# Side-chain changes in a helical minibinder against a clostridial C_GCAxxG_C_C family protein

The starting design was a 67-residue minibinder that lay with its second helix across the target, a C_GCAxxG_C_C family protein from Clostridia (possibly one domain of it). All structures and binding effects described here were computed, and none was measured.

Target sequence: MNRKELAARLHKQGFNCAQAVACSYCNVMGTDPRQVFRMAEPFGLGMGSMGTCGAVSAMAMVIGMKISDGDMDHPKTKRECYQMMKEATEAFLNKNRSIVCRQLKGVDTGEPLRSCDGCIQDAVEILDRLLLGIEA

Starting design: GPTQADQEELADARNFLAALEEEQEYRRKHGSGKNSKEEDERVAASIKLARAELEVLEEEIAKRHAN

In silico complex, binder last:
């Protein structure tokens, strides 16, 4: 599955960055795409205030879909989730030098670090590699 | 033409979509108790994504074997 292309098409159809990344994993992860679409929506535009990039926030959501066992009686998967999220965040930072929407768009500097579409592509590439063993 | 692996990947994607469409049709004919509307909407959303996935896969395989 070319999930980068899937996410790009969802974004073109009006999904925001977070929705495009997260929803593109729903069928392979067995999660409810309607609920994921709704939950991811407020993460766009860096949670409405150009903070953490919506594509990066969606990586956390997808990591939860894959790594968390959902055991509300015996919570025991937090450490693995934190470690995986750390690896994903570091990979994104190493490539783009920021995880912050305002900095990535270059609002203050006039020099963009990465486009919204580029951030989506990078997030999917990172998740495919880390969670599914798929290289670009 | 498409390899055996490509054909298997296409069949899997088509079967996944077909199973969702069969679930939708079953639910249309028979209904399902308590959370019927919410489940209908979930199935429809899953079909939307499965159709998009199949389209991407078909185009990728066609591109691999163009020329």
């Amino acid at each position: 599955m070319n999930r980068k292309e899937l996410a790009a098409r969802l974004h073109k159809q009006g999904f925001n960055c977070a929705q495009a990344v997260a929803c593109s994993y729903c069928n392979v992860m067995g999660t409810d795409p309607r609920q994921v679409f709704r939950m991811a929506e407020p993460f766009g535009l860096g949670m409405g205030s150009m903070g953490t990039c919506g594509a990066v926030s969606a990586m956390a959501m997808v990591i939860g879909m894959k790594i968390s066992d959902g055991d509300m009686d015996h919570p025991k998967t937090k450490r693995e989730c934190y470690q995986m999220m750390k690896e994903a965040t570091e990979a994104f930072l190493n490539k783009n030098r920021s995880i912050v929407c305002r900095q990535l768009k270059g609002v203050d500097t006039g020099e963009p670090l990465r486009s919204c579409d580029g951030c989506i592509q990078d997030a999917v590439e990172i998740l495919d590699r880390l969670l599914l063993g798929i290289e670009a | 033409g498409p390899t055996q692996a490509d054909q298997e990947e296409l069949a899997d994607a088509r079967n996944f979509l077909a199973a969702l469409e069969e679930e939708q049709e079953y639910r249309r004919k028979h209904g399902s108790g308590k959370n019927s509307k919410e489940e209908d909407e979930r199935v429809a959303a899953s079909i939307k994504l499965a159709r998009a996935e199949l389209e991407v896969l078909e185009e990728e395989i066609a591109k691999r074997h163009a020329n």

Near one end of binder helix 2, E41, R42 and A45 met target D32, P33 and R34. In the middle, binder S46, K48 and L49 reached target N27, Q13, F15, L10 and P33. Further along, binder E53, V56, E59 and E60 engaged the target's N-terminal segment, from M1 to R9. Helix 1 contributed E9, hydrogen-bonded to the backbone of target M1, and F16, resting against target N27. Every mutation was made in the binder, on the best design so far.

## The target's N-terminal segment

Mutant E60Q was predicted to lower affinity. The glutamate had lain against target N2 and hydrogen-bonded to it, whereas the glutamine made only a hydrogen bond to the N2 backbone. The lost packing or the lost charge may have been responsible.

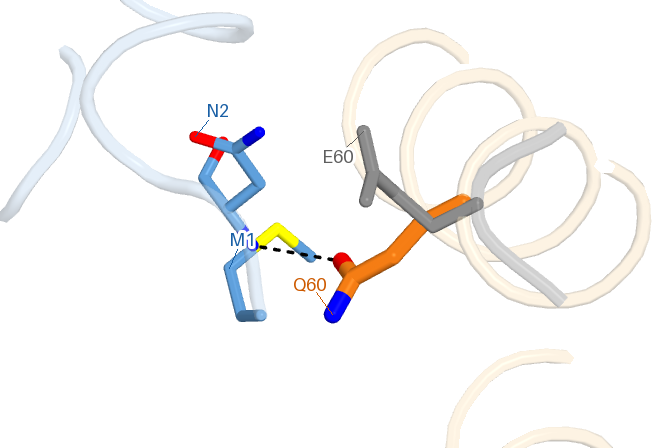
E60Q beside target M1 and N2, with the old side chain in gray, the new one in orange and target residues in blue. Only one of the repeated predictions is pictured each time, with dashes for its possible hydrogen bonds; the text counts only contacts that most of the models share.

Applied to the starting design, E53A disfavored binding in the model. Alanine still touched target M1 and L6 but gave up the glutamate's packing and hydrogen bond with target N27. Binder K48 also lost its hydrogen bond to target Q13, and binder V56 lost contact with target M1 and N2, suggesting that the longer polar side chain helped seat the helix.

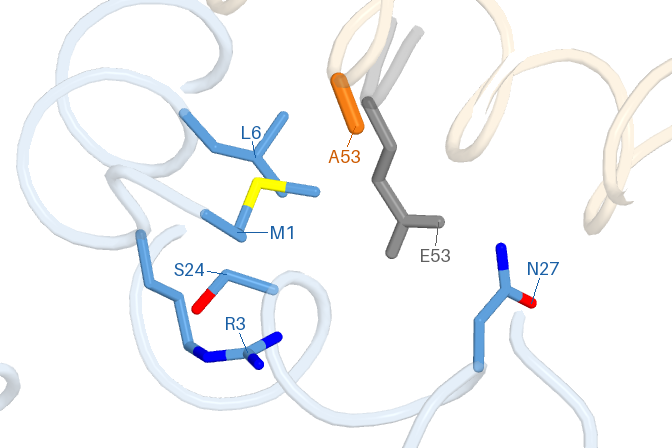
E53A with target M1, R3, L6, S24 and N27.

For V56M, the prediction was much weaker binding. The valine had nestled among target M1, N2, E5, L6 and R9, and the mutant could not be placed reliably on the target. This enclosed site probably suited a compact, branched side chain better than a long one.

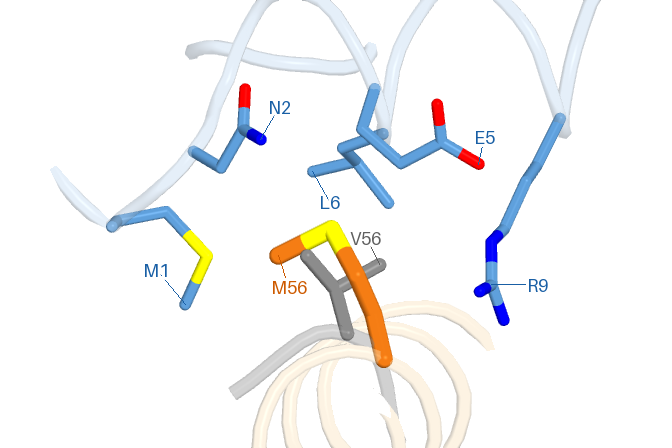
V56M with target M1, N2, E5, L6 and R9.

## The patch around target P33

Mutant A45N was predicted to lower affinity sharply. The alanine methyl group had sat against target P33 and R34, and no dependable binding geometry emerged with asparagine. A larger, polar group may not have fitted where the helix approached so closely.

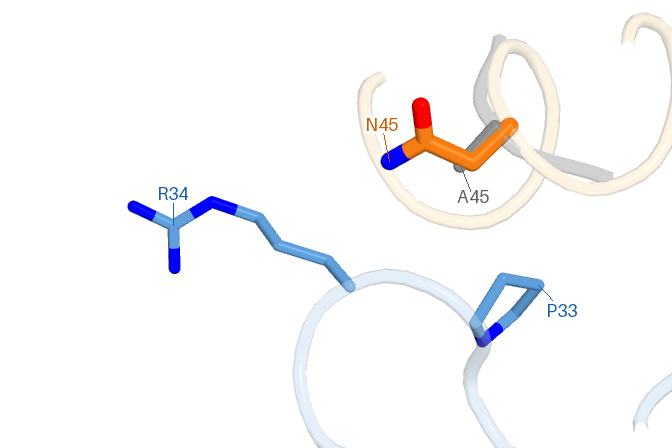
A45N with target P33 and R34.

Introducing R42V disfavored binding in the calculation. Both side chains touched target D32, so the contacts did not explain the difference. Arginine may have offered a general electrostatic attraction to the aspartate, although no salt bridge was seen.

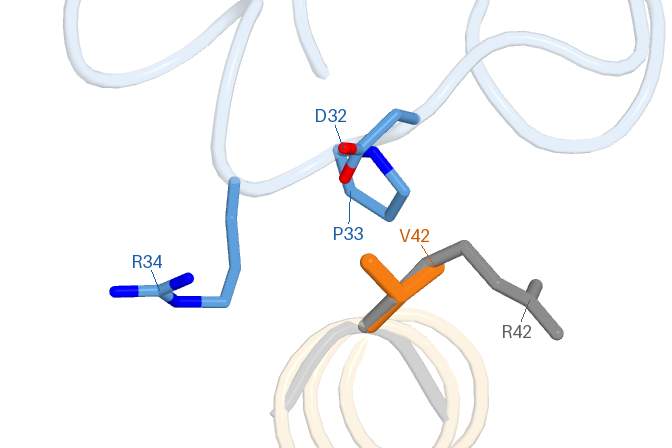
R42V with target D32, P33 and R34.

## Positions along the face of helix 2

For S46L+E55Y+E59Q, the expectation was weaker binding. Position 46 exchanged a backbone hydrogen bond with target N27 for contact with target P33. Y55 lay against target R9, which E55 had only grazed, but Q59 did not preserve the salt bridge to that arginine. The hydrogen bond from binder K48 to target Q13 and the contact of binder V56 with target R9 also disappeared. The new packing apparently did not repay these losses.

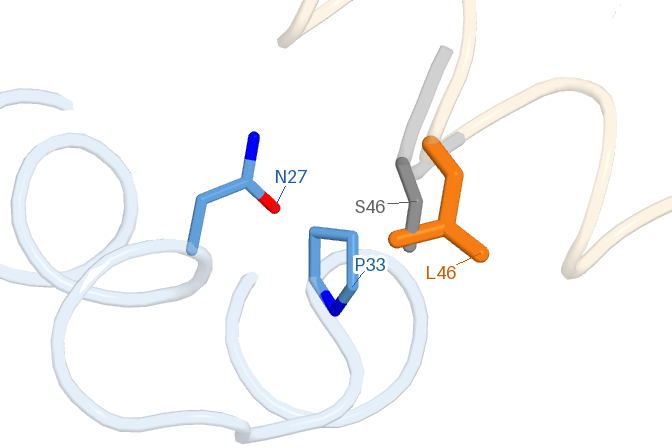
S46L with target N27 and P33.

Mutant S46Q+E53S+E60K was predicted to be strongly affinity-lowering, and its position on the target was uncertain. The mutations altered both binder residues that had hydrogen-bonded to target N27 and reversed the charge beside target N2. Their effects could not be separated, though shortening residue 53 had already been unfavorable alone.

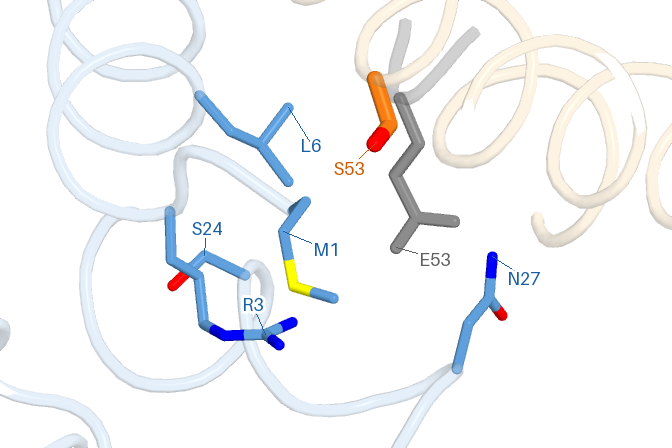
E53S with target M1, R3, L6, S24 and N27.

Applied together, E55Q+V56W+E59D strongly disfavored modelled binding and left no reliable complex. Tryptophan was a plausible cause, since even methionine had been poorly tolerated at position 56. The shorter aspartate might also have fallen short of target R9, while position 55 had little contact to lose.

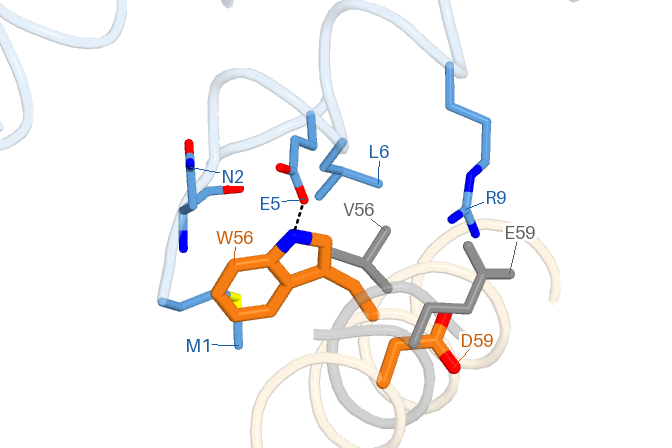
V56W and E59D with target M1, N2, E5, L6 and R9.

The forecast for R42M+E53W+E60S was weaker binding. M42 kept the contact with target D32, and S60 still hydrogen-bonded to target N2. W53 lay against target N2, R3 and L6, leaving target M1 and N27. Binder L57 gained contact with target N2, but binder E9 and V56 both lost their hold on target M1. The large ring may have disturbed the fit around the target's N terminus, although it was not tested alone.

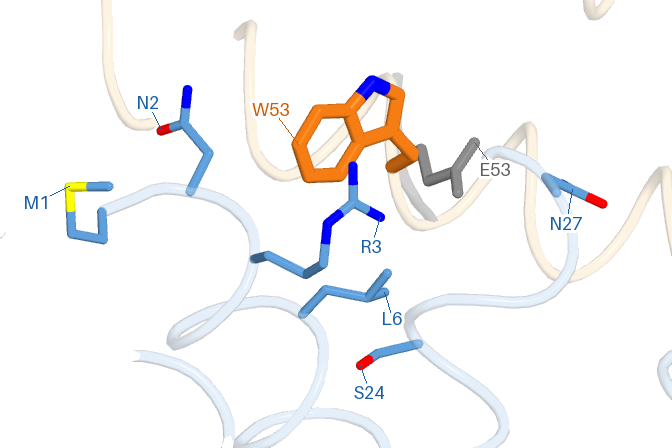
E53W with target M1, N2, R3, L6, S24 and N27.

Mutant A45R+S46F+E60R was predicted to lose a great deal of affinity, and no trustworthy binding mode was found. Bulky residues replaced two small ones facing target P33, R34 and N27, and the acid beside target N2 became basic. Crowding at position 45 would agree with A45N, but any of the mutations could have contributed.

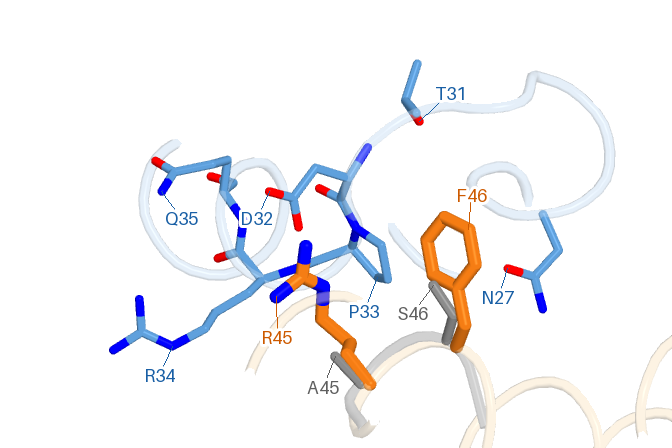
S46F and A45R, with the mutant laid onto the earlier design's pose, near target N27, D32, P33 and R34.

Introducing R42H disfavored computed binding. Histidine retained the contact with target D32, as valine and methionine had. None of these carries arginine's full positive charge, which fitted an electrostatic explanation without proving it.

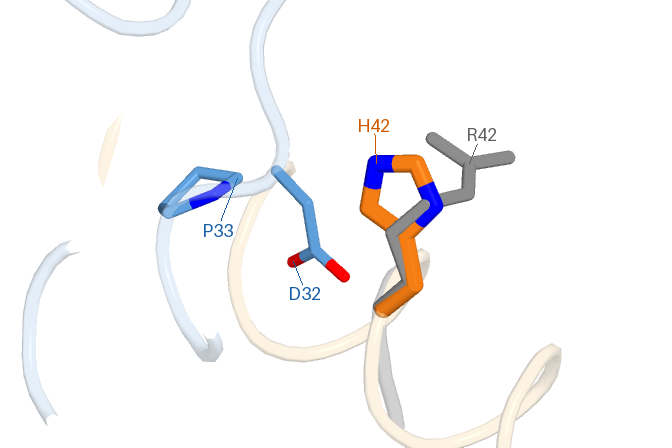
R42H with target D32 and P33.

## Target N27 and the surfaces on either side

For A50L, the prediction was weaker binding. Leucine made firm contact with target N27, which alanine had only brushed, while binder F16 lost its own contact there. The added bulk may have crowded a site already served by binder S46 and E53.

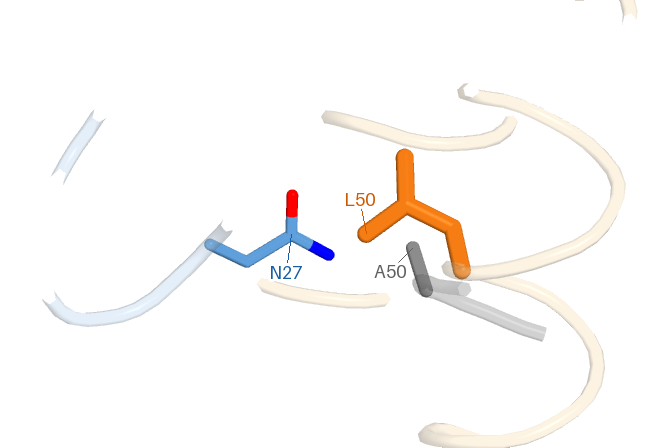
A50L with target N27.

Mutant E38K+E41R+E53D was predicted to lower affinity greatly and could not be positioned with confidence. E38 had made no stable contact, but E41 had formed a salt bridge with target R34, which an arginine would be expected to repel. Aspartate also shortened the reach of position 53 toward target N27. Either change could have mattered.

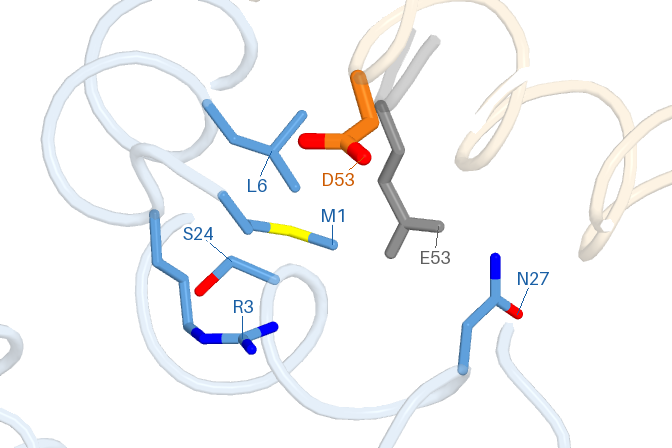
E53D with target M1, R3, L6, S24 and N27.

Applied to the best design so far, still the starting sequence, F16R was roughly binding-neutral in the model and was not kept. Arginine scarcely reached target N27, and contacts lapsed between binder A45 and target P33 and between binder L49 and target L10. The aromatic ring thus seemed dispensable, so its displacement alone was unlikely to explain A50L.

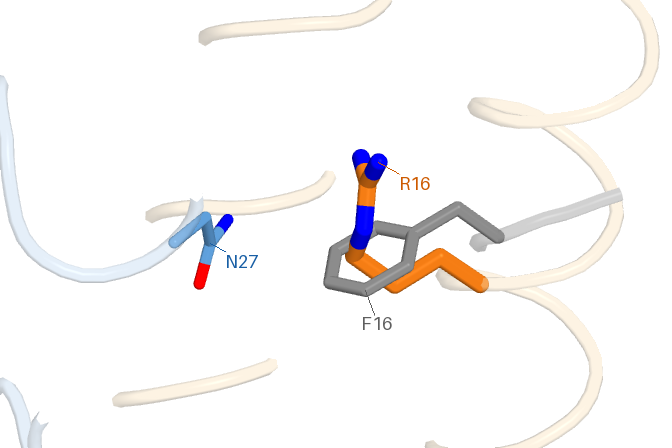
F16R with target N27.

For A52M, the prediction was stronger binding, and this mutant became the best design so far. Alanine had only skimmed target L6, whereas methionine extended over target L6, R9, L10 and Q13. Its flexible, nonpolar chain probably filled unused space against the two leucines and the aliphatic parts of their polar neighbors.

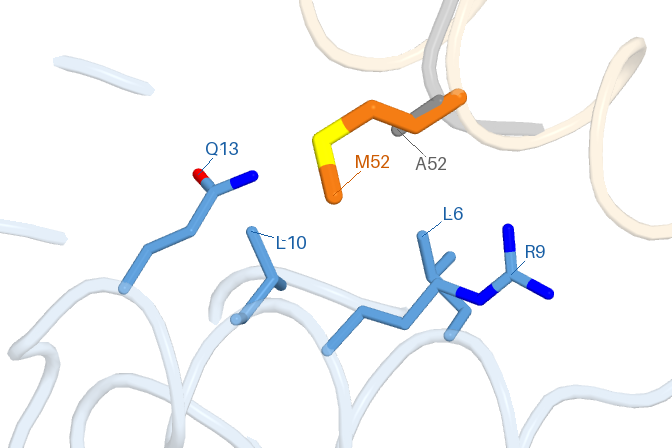
A52M with target L6, R9, L10 and Q13.

Mutant A13Y+F16Q+K63R, built on A52M, was predicted to enhance affinity and was kept. Y13 lay against target M1, where alanine had made no stable contact, and Q16 preserved the contact with target N27. Neither lysine nor arginine at position 63 engaged the target steadily. Binder E53 gained a salt bridge to target R3. Its hydrogen bond to target N27 and the contact of binder V56 with target L6, both seen in the starting design, were recovered, while binder E60 ceased to rest on target N2. Tyrosine covering the methionine was a plausible source of the gain, but no mutant isolated it.

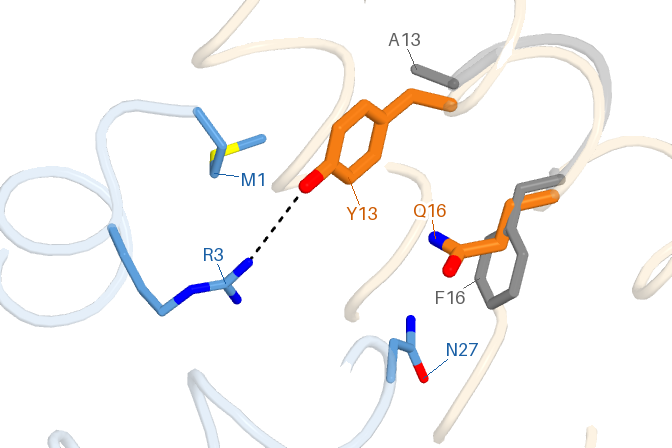
F16Q and A13Y with target M1, R3 and N27.

## The resulting complex

The best design overall carried A13Y+F16Q+A52M+K63R. It was predicted to bind far better than the starting design, with a confidently modelled interface.

Final design: GPTQADQEELADYRNQLAALEEEQEYRRKHGSGKNSKEEDERVAASIKLARMELEVLEEEIARRHAN

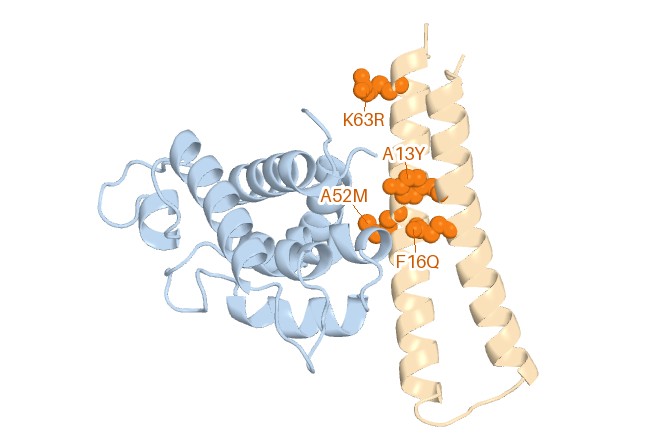
The whole final complex, with the target in pale blue, the binder in pale orange and side chains differing from the start as orange spheres.

## What the target wants from a binder

The predictions favored a helix with a nonpolar center: binder L49 against target L10 and P33, a long flexible M52 over target L6, R9, L10 and Q13, and a compact V56 in the N-terminal hollow. They also favored a small A45 against target P33 and R34, and alanine over leucine at position 50.

Around that center, the favored design matched the target's charges, with binder E41 at target R34, E59 at target R9 and R42 near target D32. Binder E53 spanned target R3 and N27, and every mutant replacing it fared worse. Binder S46 and K48 supplied hydrogen bonds to target N27 and Q13. Glutamate was preferred to glutamine at position 60, although that was tested only in the starting design. On helix 1, E9 and Y13 engaged target M1, and position 16 tolerated polar side chains.

The predictions argued against enlarging positions 45, 50 or 56, shortening or enlarging E53, and replacing R42 with a neutral residue. Changes at S46, E41 and E59 were also unfavorable, though only tested in combination. Added bulk was favored where it appeared to fill open space while leaving the existing polar pairings largely in place.